Client: The surface my nanobody covers is a helical face and the strand edge beside it, on a plasmid stabilization system protein from Methanomicrobiales.

The target sequence is: MFNILIEKRAEKFLKKLPIKSRRIIVEKILELKNNPFPGENKEKIFCPKPPEVYRLHISRSYTVFYIINIDDHLVKIEKIITIEGAHKDYSRR

The starting nanobody is: DVQLQESGGGSVQAGGSLTLSCTASGLDASFYTMGWYRQAPGKERELIATITSGGSTTYKDSVQGRFIITRDNTGDNTKSTVTLQMNRLKPEDTAVYYCNTKDVISNKQTWGQGTRVTVSS

Predicted starting complex, target first:
Amino acid sequence: MFNILIEKRAEKFLKKLPIKSRRIIVEKILELKNNPFPGENKEKIFCPKPPEVYRLHISRSYTVFYIINIDDHLVKIEKIITIEGAHKDYSRR
Amino acid sequence: DVQLQESGGGSVQAGGSLTLSCTASGLDASFYTMGWYRQAPGKERELIATITSGGSTTYKDSVQGRFIITRDNTGDNTKSTVTLQMNRLKPEDTAVYYCNTKDVISNKQTWGQGTRVTVSS
């Protein structure tokens, strides 16, 4: 089981959301504790530099970008964006 | 600051039931997992049950099927109340029960003062 760490940028995004959306996203992020690896709604994305980055799609509305540190049993949530912004942020990380 | 107010507890005969309640305030409930721990005399504190803001639960194996955790958040998300329904109580369930919150962002925990539960054989 993994621990979750939410980076400042992702925290700020969450705090600006309506309460209902915030609850949904936090619940989906917490599911990563059990299995953060690729599967339904979870995929590894291309990155020109390590570390490997993954994304989680939520409710066709949001994308969560995260890093898995296997040695520390840690999932680090780096950024959350709306689907409208997901196409532009793929290469930025 | 998160503040916890616990209620419930007391003494019951084996086979009986008790309900514990805990209200958390001073928080954004979306960011907190809540739950109950217990500590019997001479033993380490152990996790009994958790519930996320979205309603997902976990239970210690020895209480699965006997204890039920539920959670109600206020509409403005500033308060959250968790309830632990404890059924078919056994003398082994005798302990001080502590309400707990865990901030999912910082992992900081806040603890209640503890509620004594005594189960007589």

Numbering runs sequentially along each chain, without an antibody scheme. How does the binder sit?

Consultant: Every structure and binding effect here is computed, not measured. The binder's CDR1 lies against target L14, K15, R22 and V26, its CDR2 meets E27 and L30, and its CDR3 reaches I4, I6, E11 and L30. Binder framework residue N77 touches target I19 and R23. Each mutant is compared with the parent, meaning the best design so far.

Client: For binding, is S53W with G55S, both in CDR2, an upgrade or a downgrade?

Consultant: A large predicted downgrade. In the parent, S53 only grazes target R23, and G55 grazes target E27. The mutant has no reliable pose. Tryptophan may be too bulky here, but the two effects cannot be separated.

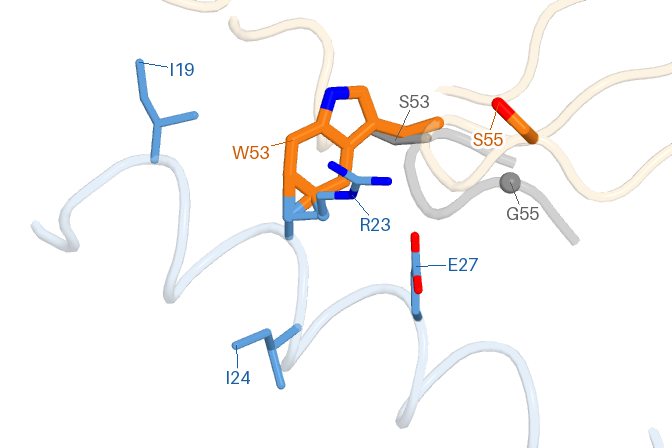
S53W and G55S near target I19, R23, I24 and E27, with old side chains gray, new ones orange and target residues blue. Dashes in these pictures mark polar contacts in a single prediction; only those that persist from model to model count as bonds in the text.

Client: How do S30V in CDR1 and I105L in CDR3 affect the thermodynamic favourability of binding?

Consultant: It is predicted to rise sharply, so this becomes the parent. Serine touches only target R22, whereas valine also nestles against R23 and V26, plausibly because it suits V26 and the nonpolar stems of the arginines. Leucine keeps isoleucine's contacts with target I6 and E11, and binder S53 gains a hydrogen bond to R23. Neither substitution can claim the credit alone.

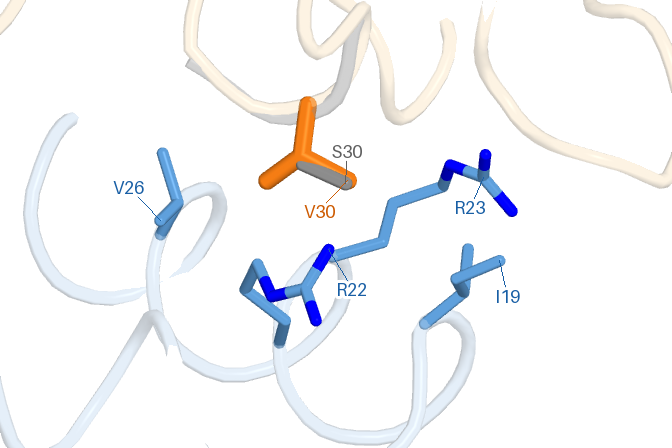
S30V beside target I19, R22, R23 and V26.

Client: Is weaker binding predicted with G55A in CDR2?

Consultant: No, better binding is predicted, and A55 is carried forward. Glycine just brushes target E27 and alanine makes no lasting contact, so the contacts do not explain the gain. Alanine might steady the loop by restricting its backbone.

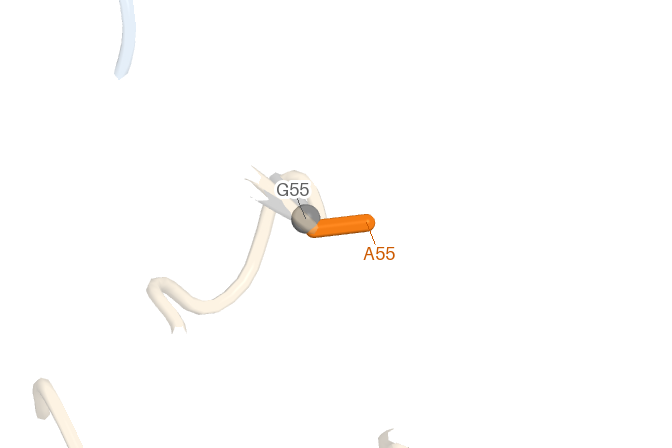
G55A, with no target residue close enough to be drawn.

Client: Is S56N, also in CDR2, an upgrade or a downgrade?

Consultant: Neither; the prediction is a sideways move, and the parent stays. Serine hydrogen-bonds to target E27, while asparagine hardly reaches it. That bond appears to contribute little.

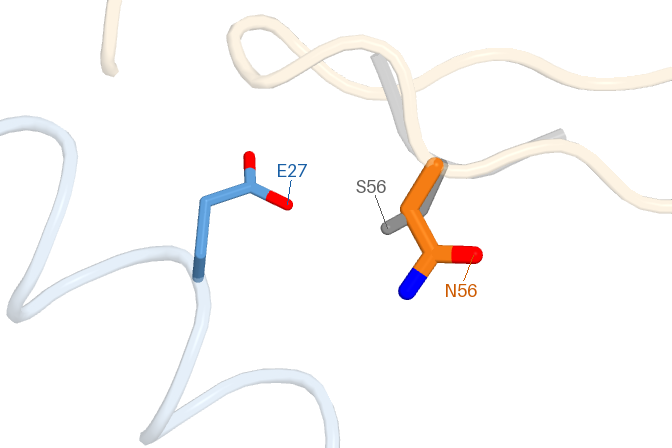
S56N beside target E27.

Client: What do D28I in CDR1 and L105I in CDR3 do to the favourability of binding?

Consultant: It is predicted to fall steeply. Parent D28 forms a salt bridge with target R22, and L105 rests against target I6 and E11. The mutant cannot be placed with confidence. The starting design docks with I105, so the lost charge is the likelier cause, though this pair cannot prove it.

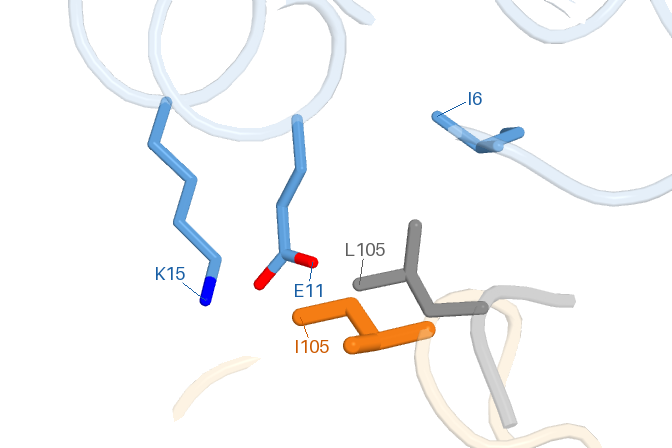
L105I, laid onto the parent's pose, near target I6, E11 and K15.

Client: Is the mutant with S53E in CDR2 predicted to bind less well than the parent?

Consultant: Yes, much weaker binding is expected. The parent's serine hydrogen-bonds to target R23, and with glutamate no dependable pose emerges. An acid beside an arginine looks attractive, but it is longer than serine and target E27 is nearby. Limited room would fit the tryptophan mutant too.

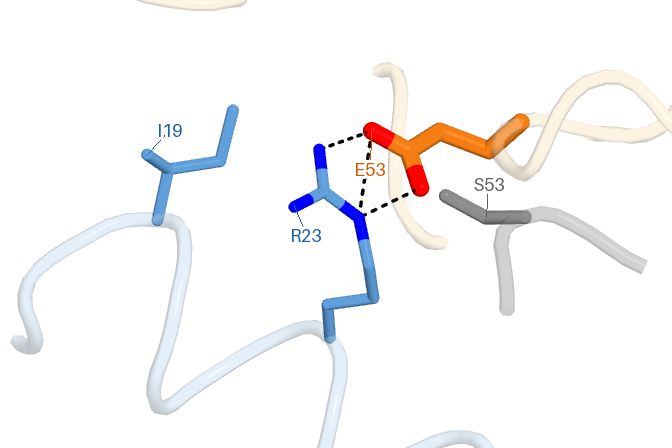
S53E beside target I19 and R23.

Client: Does V30T in CDR1 count as an upgrade or a downgrade?

Consultant: A substantial predicted downgrade. Threonine touches the same target residues as valine: R22, R23 and V26. It has nearly the same shape but swaps a methyl for a hydroxyl, so the likely cost is burying a polar group against a nonpolar patch.

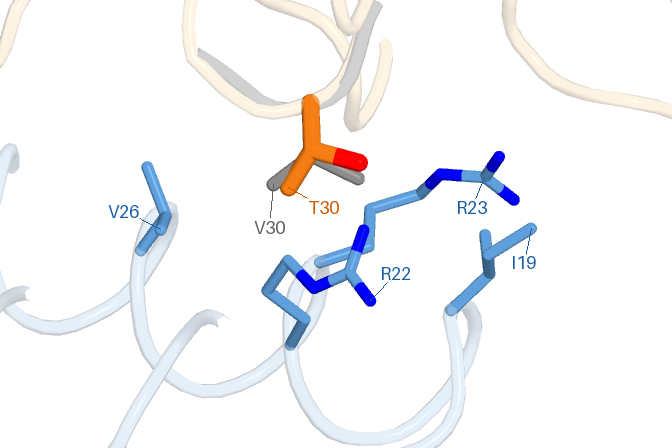
V30T beside target I19, R22, R23 and V26.

Client: How does the favourability of binding respond to T33I in CDR1?

Consultant: It goes up in the prediction, making this the new parent. Threonine scarcely meets target L30, whereas isoleucine lies against both L30 and K33, probably a better match for the leucine and the lysine's hydrocarbon stem. Elsewhere, binder F31 gains contact with target I6, and binder K102 hydrogen-bonds to target N3. Binder V104 leaves L30 and forms a backbone-to-backbone hydrogen bond with I6.

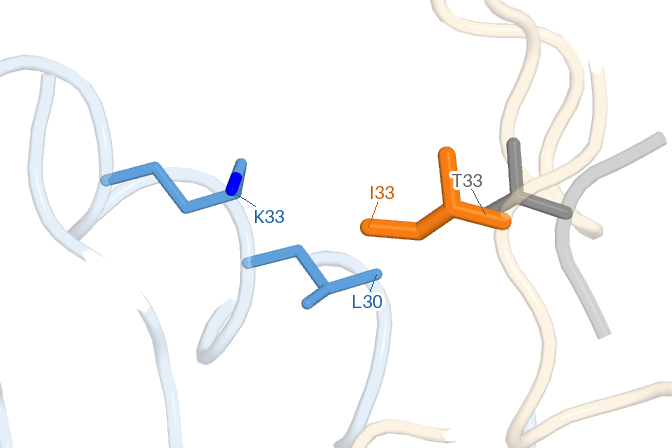
T33I beside target L30 and K33.

Client: Would weaker binding be expected from D28Y in CDR1?

Consultant: Yes, far weaker binding is predicted. Tyrosine cannot replace aspartate's salt bridge to target R22, and the mutant has no trustworthy pose. This time position 28 changes alone, which strengthens the case for the charge, although bulk could also matter.

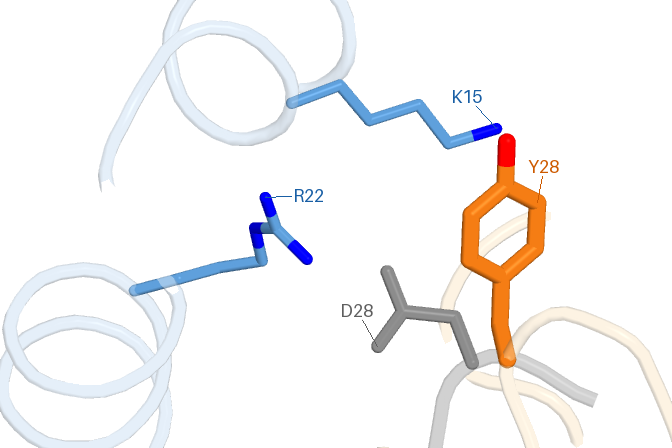
D28Y, laid onto the parent's pose, near target K15 and R22.

Client: Is I33F in CDR1 a step up or down?

Consultant: A long step down, as modelled. Isoleucine fits against target L30 and K33, but phenylalanine yields no convincing complex. Being hydrophobic seems insufficient, since a broad, rigid ring may not fit the space.

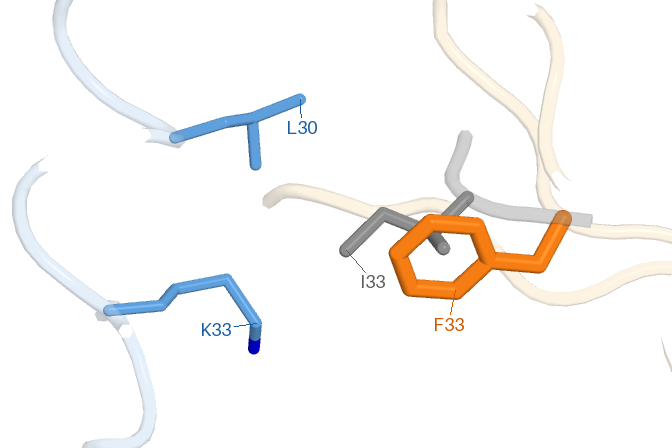
I33F beside target L30 and K33.

Client: How is the favourability of binding affected by T52G in CDR2?

Consultant: It drops heavily in the prediction. Threonine hydrogen-bonds to target E27 and leans against target L30, while glycine only skims them. Binder S53 also loses its bond to target R23, suggesting that T52 helps position the loop.

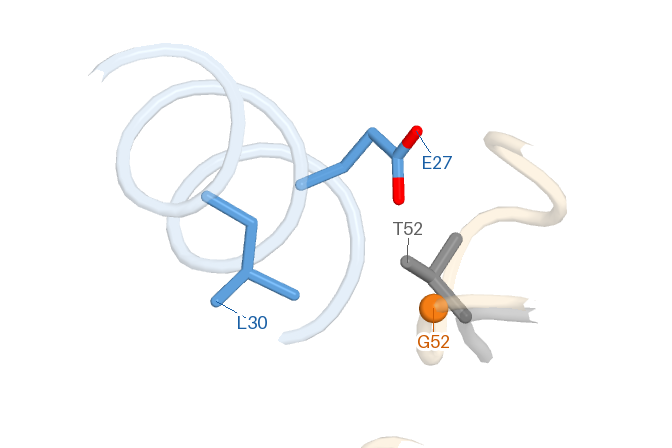
T52G beside target E27 and L30.

Client: Would Q109N in CDR3 be expected to weaken binding?

Consultant: No, comparable binding is expected, and the parent is kept. Neither glutamine nor the shorter asparagine holds any contact with the target, so there seems little to gain or lose.

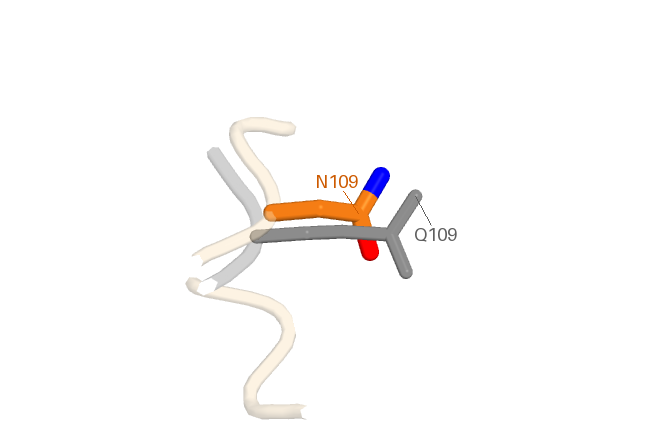
Q109N, with no target residue near enough to show.

Client: Is D28A in CDR1 an upgrade or a downgrade?

Consultant: A major predicted downgrade. The salt bridge to target R22 is removed, and no reliable pose remains. Alanine is small, so crowding is an unlikely excuse. What isoleucine, tyrosine and alanine all lack is aspartate's carboxylate.

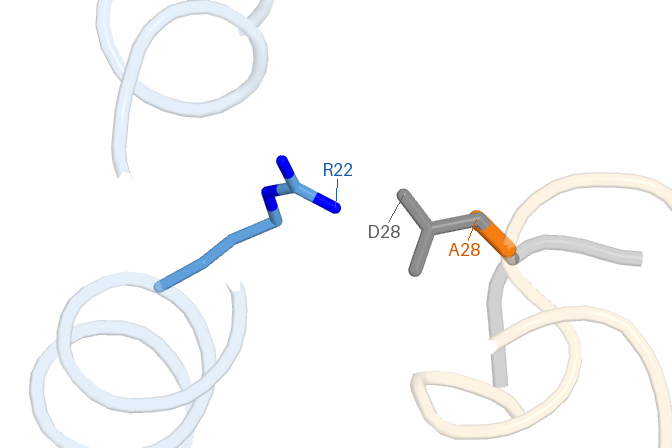
D28A, laid onto the parent's pose, near target R22.

Client: What happens to the favourability of binding with G54H in CDR2?

Consultant: The computed favourability falls a long way. Glycine's backbone hydrogen-bonds to target E27, whereas histidine presses against R23 and E27. Binder V104 regains target L30, but binder F31 loses I6, I33 loses K33, and S53 loses its bond to R23. A side chain here seems to nudge the whole interface out of place.

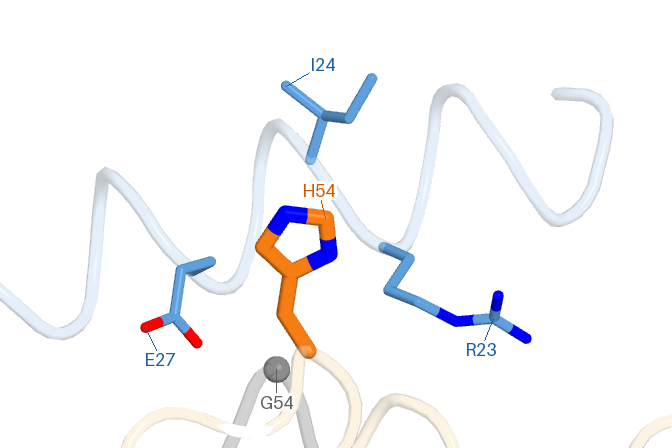
G54H beside target R23, I24 and E27.

Client: Would the mutant with V30Y in CDR1 be expected to bind less well?

Consultant: Yes, much weaker binding is predicted. Valine touches target R22, R23 and V26, but tyrosine keeps only R23, and the binder shifts. Its D28 trades the salt bridge with R22 for one with R23, while its F31 leaves target I6 and L14 for I19 and R23. With the threonine result, this suggests a site for something both compact and nonpolar.

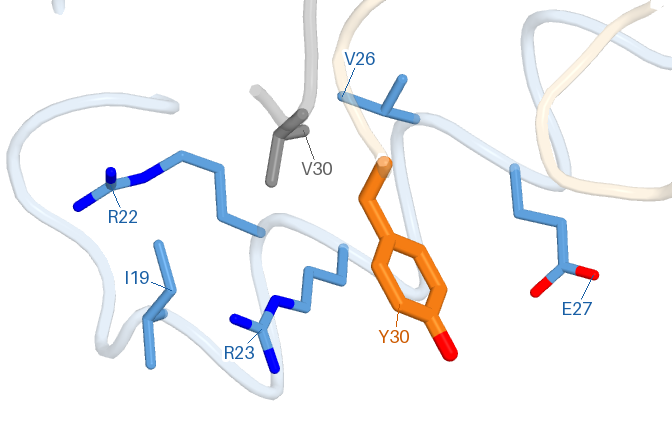
V30Y among target I19, R22, R23, V26 and E27.

Client: Which way does I33Y in CDR1 go, upgrade or downgrade?

Consultant: A severe predicted downgrade. In place of isoleucine's contacts with target L30 and K33, there is no well-defined pose. Tyrosine fares like phenylalanine, pointing to the ring's size and shape rather than the hydroxyl.

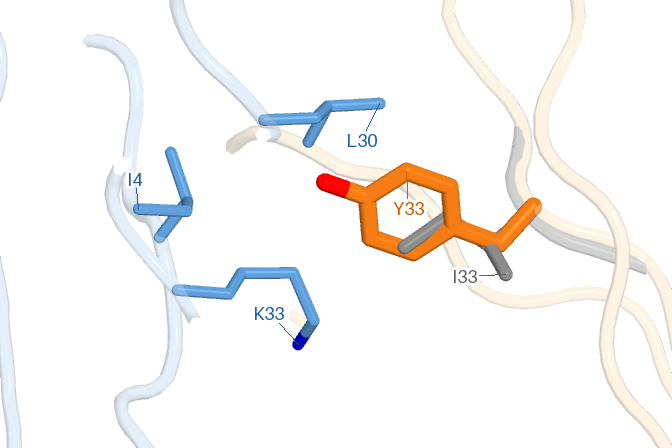
I33Y, laid onto the parent's pose, near target I4, L30 and K33.

Client: How does G54P in CDR2 change the favourability of binding?

Consultant: It is predicted to go down markedly. The parent's backbone bond to target E27 gives way to a complex too uncertain to interpret. Proline has no backbone NH to donate and restricts the loop. Since histidine also fares badly, glycine's small size or flexibility is probably needed.

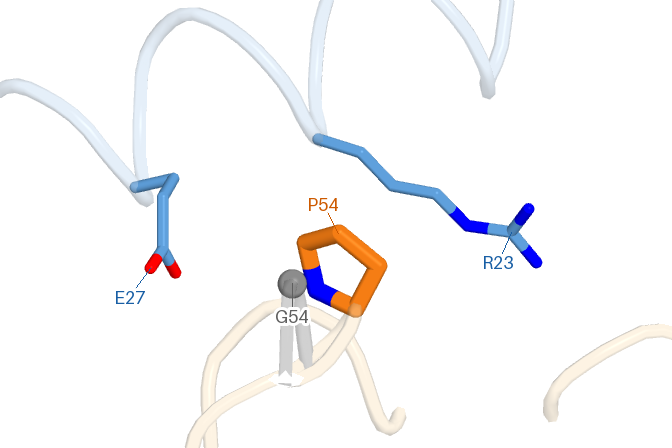
G54P beside target R23 and E27.

Client: Is weaker binding expected from I33R in CDR1?

Consultant: Yes, far weaker binding is expected. Isoleucine sits against target L30 and K33, while the arginine mutant finds no credible pose. Arginine is long, and it would probably bring a positive charge up to a leucine and a like-charged lysine.

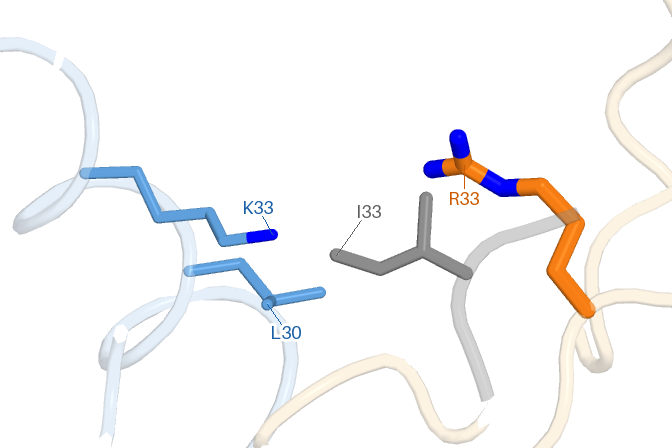
I33R beside target L30 and K33.

Client: Is T52N in CDR2 an upgrade or a downgrade?

Consultant: A large predicted downgrade. Asparagine still touches target E27 and L30 but lacks threonine's hydrogen bond to E27. Glycine loses that bond too, so a well-placed hydroxyl appears to matter more than contact alone.

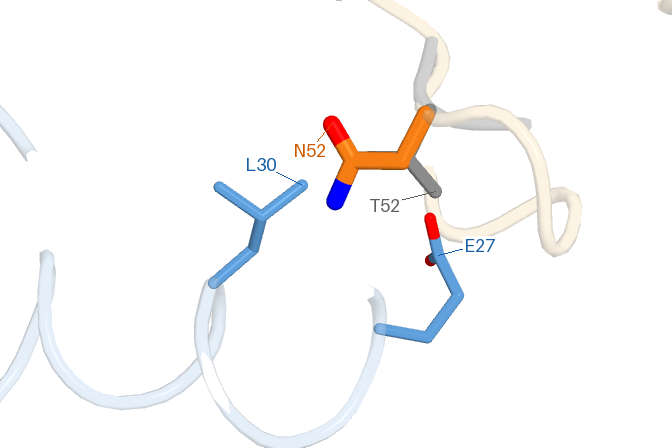
T52N beside target E27 and L30.

Client: Which design comes out best overall?

Consultant: The one carrying S30V, T33I, G55A and I105L. It is predicted to bind far better than the start, and its modelled interface is confident.

Its sequence is: DVQLQESGGGSVQAGGSLTLSCTASGLDAVFYIMGWYRQAPGKERELIATITSGASTTYKDSVQGRFIITRDNTGDNTKSTVTLQMNRLKPEDTAVYYCNTKDVLSNKQTWGQGTRVTVSS

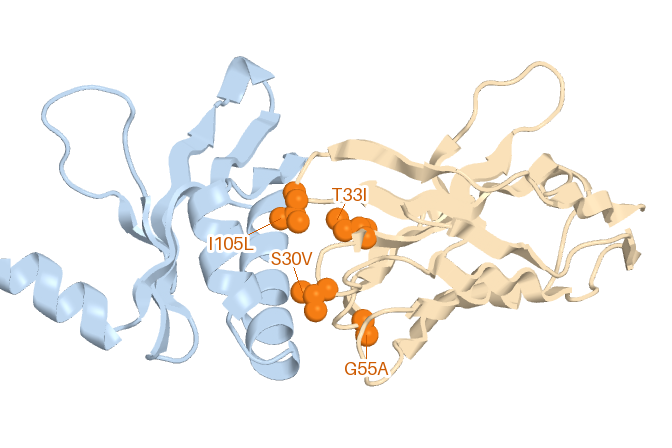
The final complex, with the target pale blue, the binder pale orange and side chains that differ from the start as orange spheres.

Client: So what does this target want from a binder?

Consultant: The predictions favor a snug nonpolar CDR1 with polar anchors around it. That means an acid at binder position 28 facing target R22, compact valine at 30 against R22, R23 and V26, and isoleucine at 33 against target L30 and K33. Binder F31 spans target I6, L14, K15, R22 and V26, though no mutant tests it.

In CDR2 they favor small residues: T52 and the G54 backbone bonding to target E27, S53 bonding to target R23, and alanine at 55. In CDR3, K102, V104 and L105 line the target's strand at N3 and I6, but their individual worth is unresolved. Binder positions 56 and 109 tolerate asparagine.

The predictions argue against removing the charge at 28, putting a polar group or ring at 30, placing an aromatic or arginine at 33, losing the hydroxyl at 52, or enlarging 53 or 54.